Scientist: The target is a GGDEF domain-containing protein from an unclassified Colwellia.

Target sequence: MSCSLTGALNRIGLRKCFDQLTPTDLQNLSIIFLNIDNYQDLSPNYGQPMADKILQLFVGEINITCRSSDTLVRWNTEEFLLACPDTTLAQAVAVADKIRANIVDSAWPKGIQLSCSTGVAQMHDEDLNHFVARANKALYKAKNTGSNRTAAA

Starting binder: GKFYVAAFVNDDGEIELIPLNDGEELEEKLLEKAKAIMEDIVKYLSEEEAKQFPYFIEFDEDGSKPTPPSGFKDEDNLEALKLFEELENQ

The predicted pose of the binder on its target:
């Protein structure tokens, strides 16, 4: 249900959270995909323990910004999803931008400069698979147009 | 550039594919490859996992060496990780 390194939920944990939402809650749901830019360079340059520590610190920065009602999911090695109930698209973009700014402005170990790319979507009349795919498509756009930016679906 | 596909098992139990590249239809060969990858992955998934959110499959420019599907990797799913390592070596 959760990652021992970061404490974030996995996909099964996210699905259980979504299964408990009412249709009204789903209509007011936004999600933010987050990807640490150039994460694959960390282990070769600084060692795996440092790469792991960066993941833990990254999650810590997200948790500072998000609300207690938000749910953080580790989607892949360096990719995360933040589920934001009762949050409009504009509000979710603002949260994503705040997280990105905090990541850029933080003092990382060894003088590392870190950034992340984000893709944001708000739920509308669609199934959950298409909803998640739209947010990931926005993340892909952010990564391919320069990284360290937010794209909204 | 790289190619991206979302893959999931829909309510009818069929594999559905959504190309994620803007303004570009994926070649049939890449879609067939993405479907084959998802079919192989599904063999290692529980029924609960197979019904979960999409897996995101990324290909290099020529459709070779797919990266691990986003949303697939889990510390507790060692068999799926072995499958993906085999795909990387092809």
């Amino acid at each position: 249900m959760s990652c021992s390194l970061t404490g974030a939920l996995n996909r099964i944990g996210l699905r259980k959270c979504f299964d408990q939402l009412t249709p009204t809650d789903l209509q007011n749901l936004s999600i933010i995909f987050l990807n640490i830019d150039n994460y694959q360079d960390l282990s070769p340059n600084y060692g795996q323990p440092m790469a792991d520590k960066i993941l833990q610190l990254f999650v810590g920065e997200i948790n500072i910004t998000c609300r207690s009602s938000d749910t953080l999911v580790r989607w892949n090695t360096e990719e995360f999803l933040l589920a934001c109930p009762d949050t409009t698209l504009a509000q979710a973009v603002a949260v994503a931008d705040k997280i990105r700014a905090n990541i850029v402005d933080s003092a990382w170990p060894k003088g590392i400069q870190l950034s992340c790319s984000t893709g944001v979507a708000q739920m509308h009349d669609e199934d959950l698979n298409h909803f998640v795919a739209r947010a990931n498509k926005a993340l892909y756009k952010a990564k391919n147009t320069g990284s360290n930016r937010t794209a909204a679906a | 550039g790289k190619f991206y596909v979302a893959a999931f098992v829909n309510d009818d139990g069929e594999i559905e594919l959504i190309p994620l590249n803007d303004g570009e239809e994926l070649e049939e060969k890449l879609l067939e490859k993405a479907k084959a990858i998802m079919e192989d992955i599904v063999k290692y998934l529980s029924e609960e996992e197979a019904k979960q959110f999409p897996y995101f499959i990324e290909f290099d420019e020529d459709g070779s060496k797919p990266t691990p599907p986003s949303g697939f990797k889990d510390e507790d799913n060692l068999e799926a990780l072995k499958l993906f390592e085999e795909l990387e070596n092809q």

All structures and effects on binding here are computed, not measured.

Can I order L20Y with P54E without worrying about losing binding?

Colleague: No, predicted binding drops sharply. In the binder's loops, Leu20 rests against target Lys137, while Pro54 meets target Arg11, Asn129 and Val132. Glutamate may suit that partly nonpolar spot poorly, but the variant has no reliable pose. The starting binder remains the template, our best design so far.

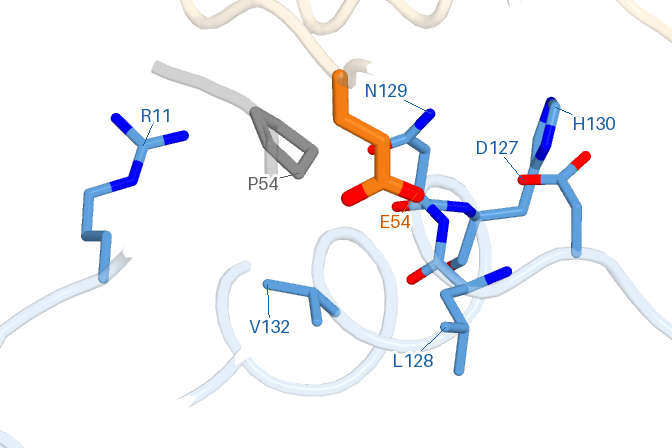
P54E is overlaid on the template's pose, with the old side chain gray, the new one orange and target residues, including Asn129 and Val132, blue. The close-ups each come from a single predicted structure, whose polar contacts are dashed; the text counts only contacts that most of the models share.

Scientist: Is the binder worse after Y4V and P54L?

Colleague: Yes, it is predicted to bind far worse and cannot be placed confidently. Valine shrinks a first-strand side chain touching target Tyr140. Leucine keeps binder position 54 nonpolar but lacks proline's ring, which may shape the loop.

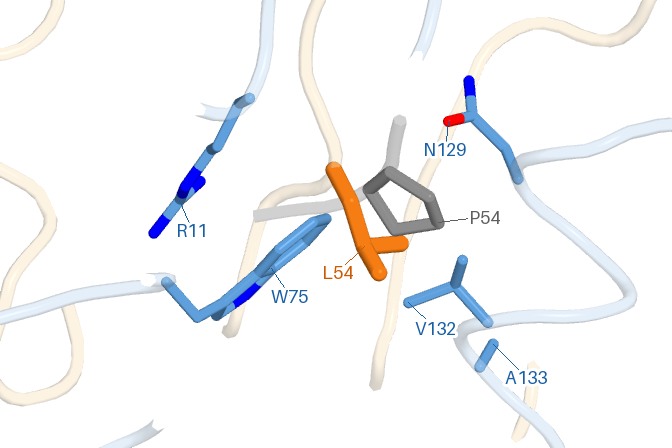
P54L is shown near target Trp75, Asn129 and Val132.

Scientist: Do I18Q and F53S undermine what the template does well?

Colleague: Yes, severely, according to the prediction, which finds no dependable pose. The binder's second-strand Ile18 touches target His130, and its loop residue Phe53 nestles among target Leu14, Arg15, Phe18, Trp75, Leu128 and Val132. Serine probably leaves that largely hydrophobic pocket unfilled.

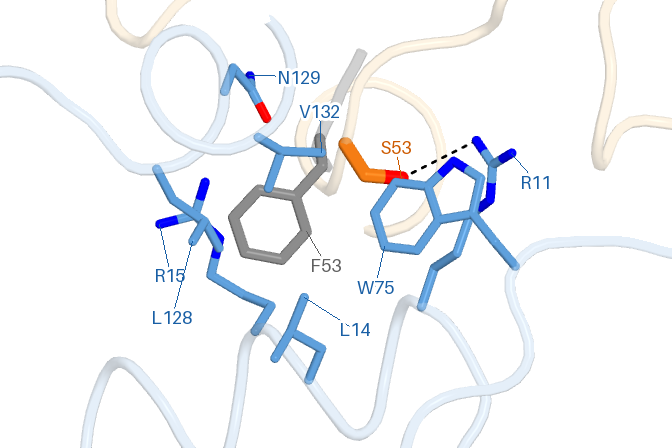
F53S is shown among target Leu14, Trp75 and Leu128.

Scientist: Verdict on E48D with Q52M?

Colleague: Predicted to be neutral. Binder position 48, in the second helix, makes no lasting contact either way. Loop residue Gln52 only grazes the target, whereas methionine lies against target Arg11, Ile12 and Arg15, with a backbone hydrogen bond to the last. The added contacts bring no evident benefit, so neither edit is kept.

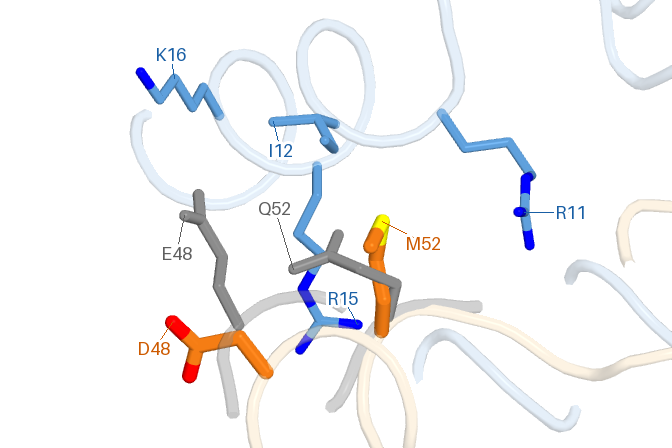
Q52M and E48D appear beside target Arg11, Ile12 and Arg15.

Scientist: Would you expect F53N with S70D to help the binder engage?

Colleague: No, I expect them to hinder it greatly, and the pose is uncertain. Asparagine offers a polar amide to the hydrophobic pocket. The binder's loop residue Ser70 hydrogen-bonds to target Glu79, which could repel aspartate.

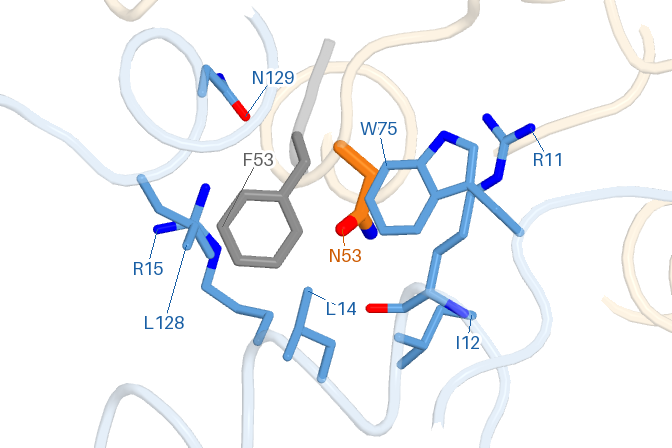
F53N is shown among target Leu14, Trp75 and Leu128.

Scientist: Can I safely order N21Q with P69K?

Colleague: No, binding is predicted to drop, with no clear pose. Both are binder loop positions: Asn21 touches and hydrogen-bonds to target Tyr140, while Pro69 has no stable contact. A longer amide might misplace that bond, or losing proline might loosen its loop.

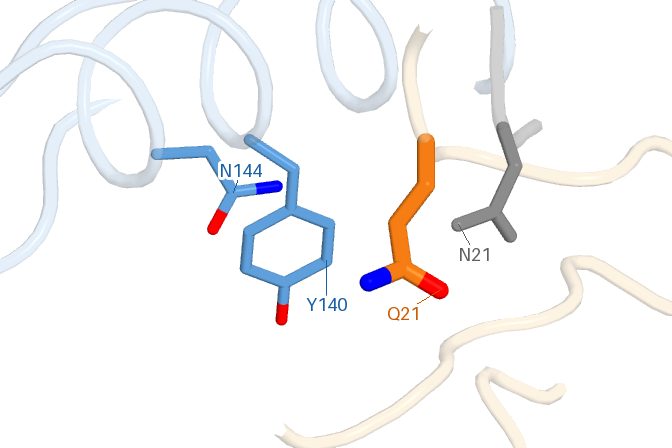
N21Q appears near target Tyr140 and Asn144.

Scientist: Is the variant with F8M and E16R worse than the template?

Colleague: Yes, its modelled binding is far worse, and its placement unresolved. On the binder's strands, Phe8 leans on target Asn129 and Glu16 hydrogen-bonds to target His130. Either the lost ring or the reversed charge could be responsible.

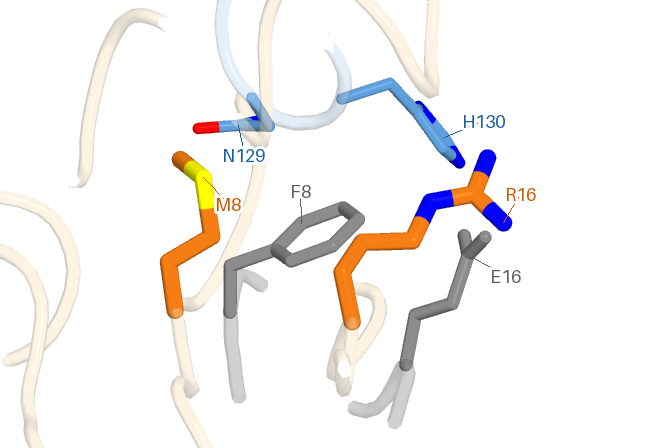
F8M and E16R are overlaid on the template's pose near target Asn129 and His130.

Scientist: Do F53L and F56M undermine the template?

Colleague: Yes, predicted binding weakens, and no firm pose emerges. The binder's third-strand Phe56 fits against target Phe33, Trp75, Val132, Ala133 and Asn136. Both replacements are hydrophobic, suggesting that aromatic shape matters at one or both positions.

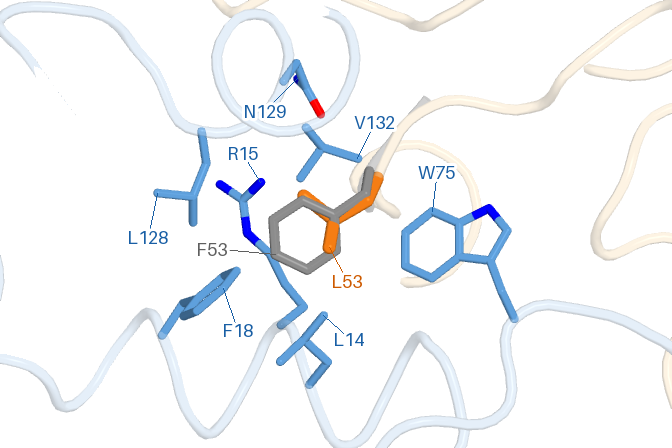
F53L is shown among target Leu14, Phe18 and Trp75.

Scientist: Verdict on N21A with S70Y?

Colleague: Detrimental in the prediction, with an uncertain pose. Alanine lacks an amide to bond with target Tyr140, and tyrosine may be too bulky to replace serine beside target Glu79.

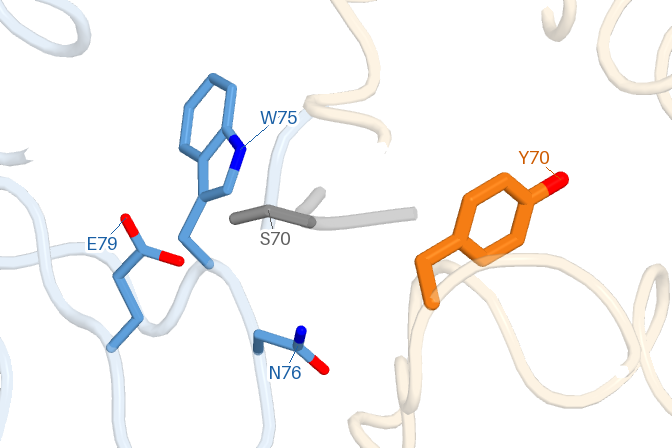
S70Y is overlaid on the template's pose near target Trp75, Asn76 and Glu79.

Scientist: Would you expect P54L with S70D to help?

Colleague: No, they are predicted to hinder engagement badly, leaving no trustworthy pose. The variant loses proline beside target Val132 and adds negative charge near target Glu79. Each edit also appears in an earlier losing pair, but neither is tested alone.

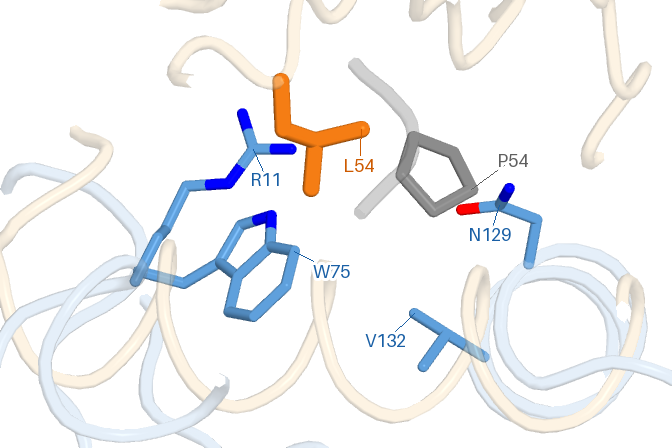
P54L is overlaid on the template's pose near target Asn129 and Val132.

Scientist: Can I order Y4P with E39K without risking binding?

Colleague: Yes, binding is predicted to improve, and this variant becomes the template. Binder Pro4 still touches target Tyr140, while position 39, in the first helix, has no steady contact before or after. Binder Asp22 gains a salt bridge to target Lys141, and binder Phe8 reaches target His130. However, binder Lys2 loses its backbone bond to target Tyr140, and binder Phe56 leaves target Ala133. The gain may reflect a subtle resettling.

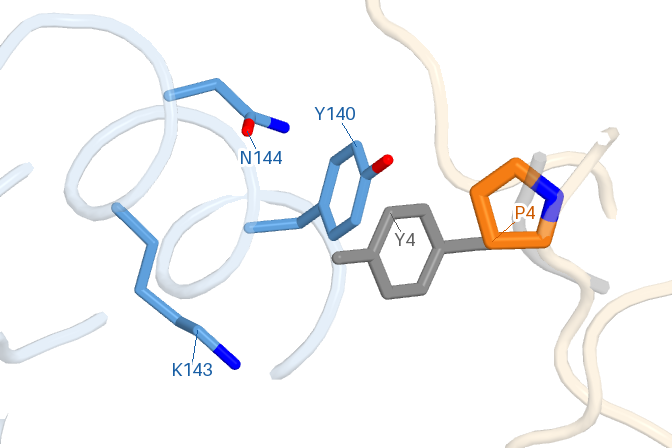
Y4P appears beside target Tyr140, Lys143 and Asn144.

Scientist: Is the binder worse than this new template after F8W and K33I?

Colleague: No, it is predicted to bind far better, so both edits join the template. Binder Trp8 keeps the contact with target Asn129 but not His130, and first-helix position 33 stays without a regular target partner. Binder Lys2 now meets target Tyr140 and bonds through its backbone to target Asn144, while binder Leu20 reaches target Ala133. Hydrogen bonds to target His130 and Tyr140 disappear, as does the bridge to target Lys141. The larger ring or the isoleucine may seat the binder better, but the contacts don't explain so large a gain.

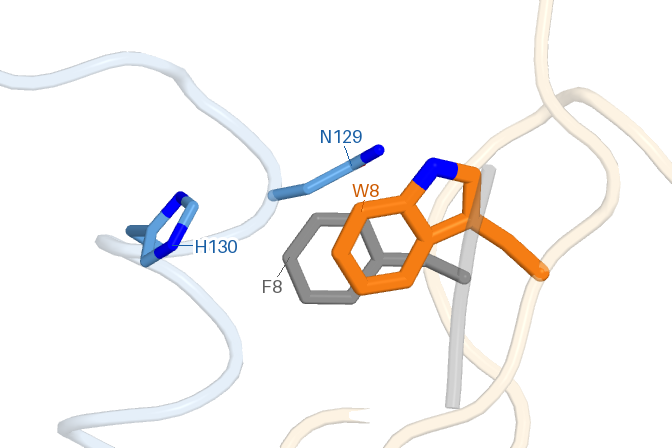
F8W appears beside target Asn129 and His130.

Scientist: Do D22V and F56Y undermine what the template does well?

Colleague: Yes, computed binding falls steeply. The binder's loop residue Asp22, now paired with target Lys137, trades that salt bridge for valine's contact with target Lys141. Binder Tyr56 touches and hydrogen-bonds to target Trp75 but loses target Phe33, Val132, Ala133 and Asn136, and the pose shifts. That mostly nonpolar pocket may not accommodate a hydroxyl.

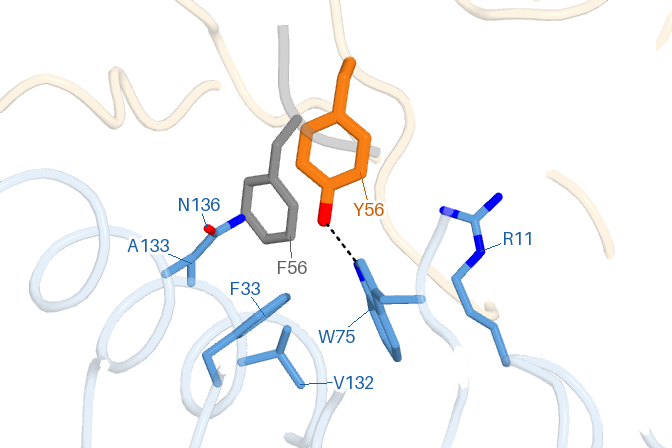
F56Y is shown with target Phe33, Trp75 and Val132.

Scientist: Verdict on E48Q with F56W?

Colleague: Predicted to be strongly detrimental, with no convincing pose. Binder Glu48 touches target Ile12 in this template, and glutamine keeps its size but removes its charge. Tryptophan may overfill the pocket that holds binder Phe56.

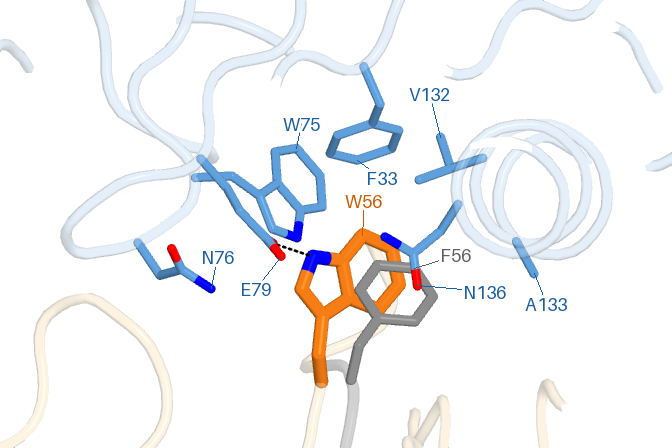
F56W is shown with target Phe33, Trp75 and Asn136.

Scientist: Would you expect E49R with E58H to help?

Colleague: No, I expect much weaker engagement. Binder position 49, in the second helix, only brushes the target either way. The third strand's Glu58 touches and hydrogen-bonds to target Tyr140 and forms a salt bridge with target Lys143. Histidine keeps none of this, plausibly because it lacks the negative charge. Binder Lys2 and Ile18 also lose contacts.

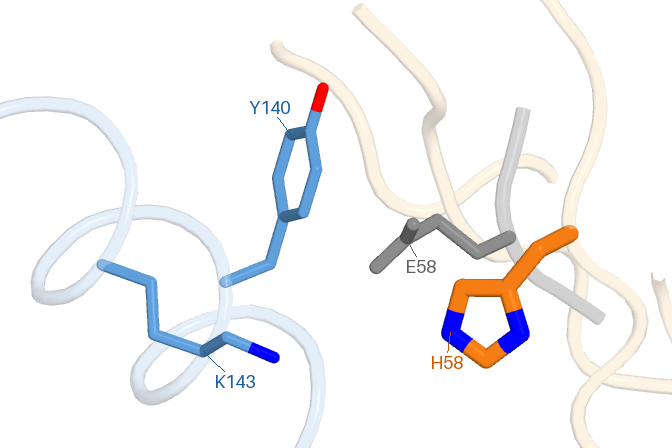
E58H appears near target Tyr140 and Lys143.

Scientist: Can I order I18K with P54Y without losing binding?

Colleague: No, predicted binding drops sharply, and the pose is unresolved. Lysine puts a charge where isoleucine meets target His130. Binder Pro54 now bonds through its backbone to target Trp75 and rests on target Asn129 and Val132, a fit that tyrosine could distort.

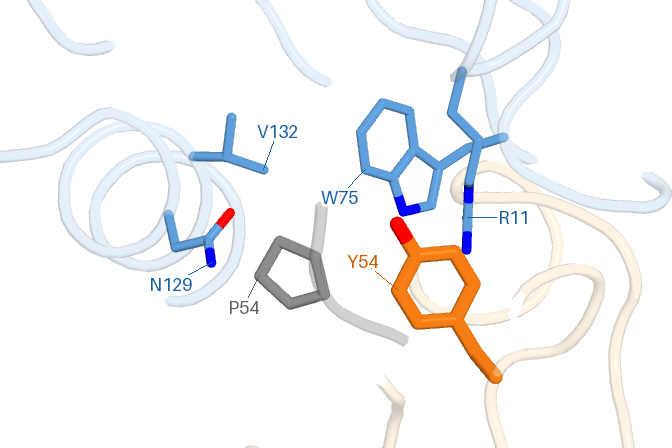
P54Y is overlaid on the template's pose near target Trp75, Asn129 and Val132.

Scientist: Which design is best overall?

Colleague: The template carrying Y4P, F8W, K33I and E39K. It has a confidently modelled interface and is predicted to bind far better than the starting binder.

Final sequence: GKFPVAAWVNDDGEIELIPLNDGEELEEKLLEIAKAIMKDIVKYLSEEEAKQFPYFIEFDEDGSKPTPPSGFKDEDNLEALKLFEELENQ

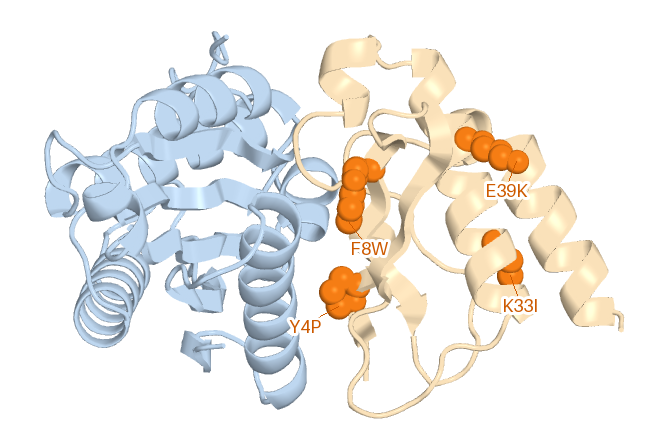
The final complex shows the target in pale blue and the binder in pale orange, with the Y4P, F8W, K33I and E39K side chains as orange spheres.

Scientist: What does this target want from a binder?

Colleague: The edits come in pairs, so individual preferences are inferences. The predictions favor binder Phe53 and Phe56 filling the hydrophobic pockets around target Trp75 and Val132, with a rigid Pro54 between them. Around that core, they favor acidic Glu58 and Asp22 facing target Lys143 and Lys137 respectively, nonpolar Ile18 against target His130, and small, polar Ser70 beside target Asn76 through Glu78. Compact Pro4 at target Tyr140 and broad, aromatic Trp8 at target Asn129 are favored alongside their partner edits, E39K and K33I.

The predictions argue against replacing either core phenylalanine, even conservatively, giving up binder Pro54, removing those salt bridges, or putting an acidic or bulky side chain at binder position 70.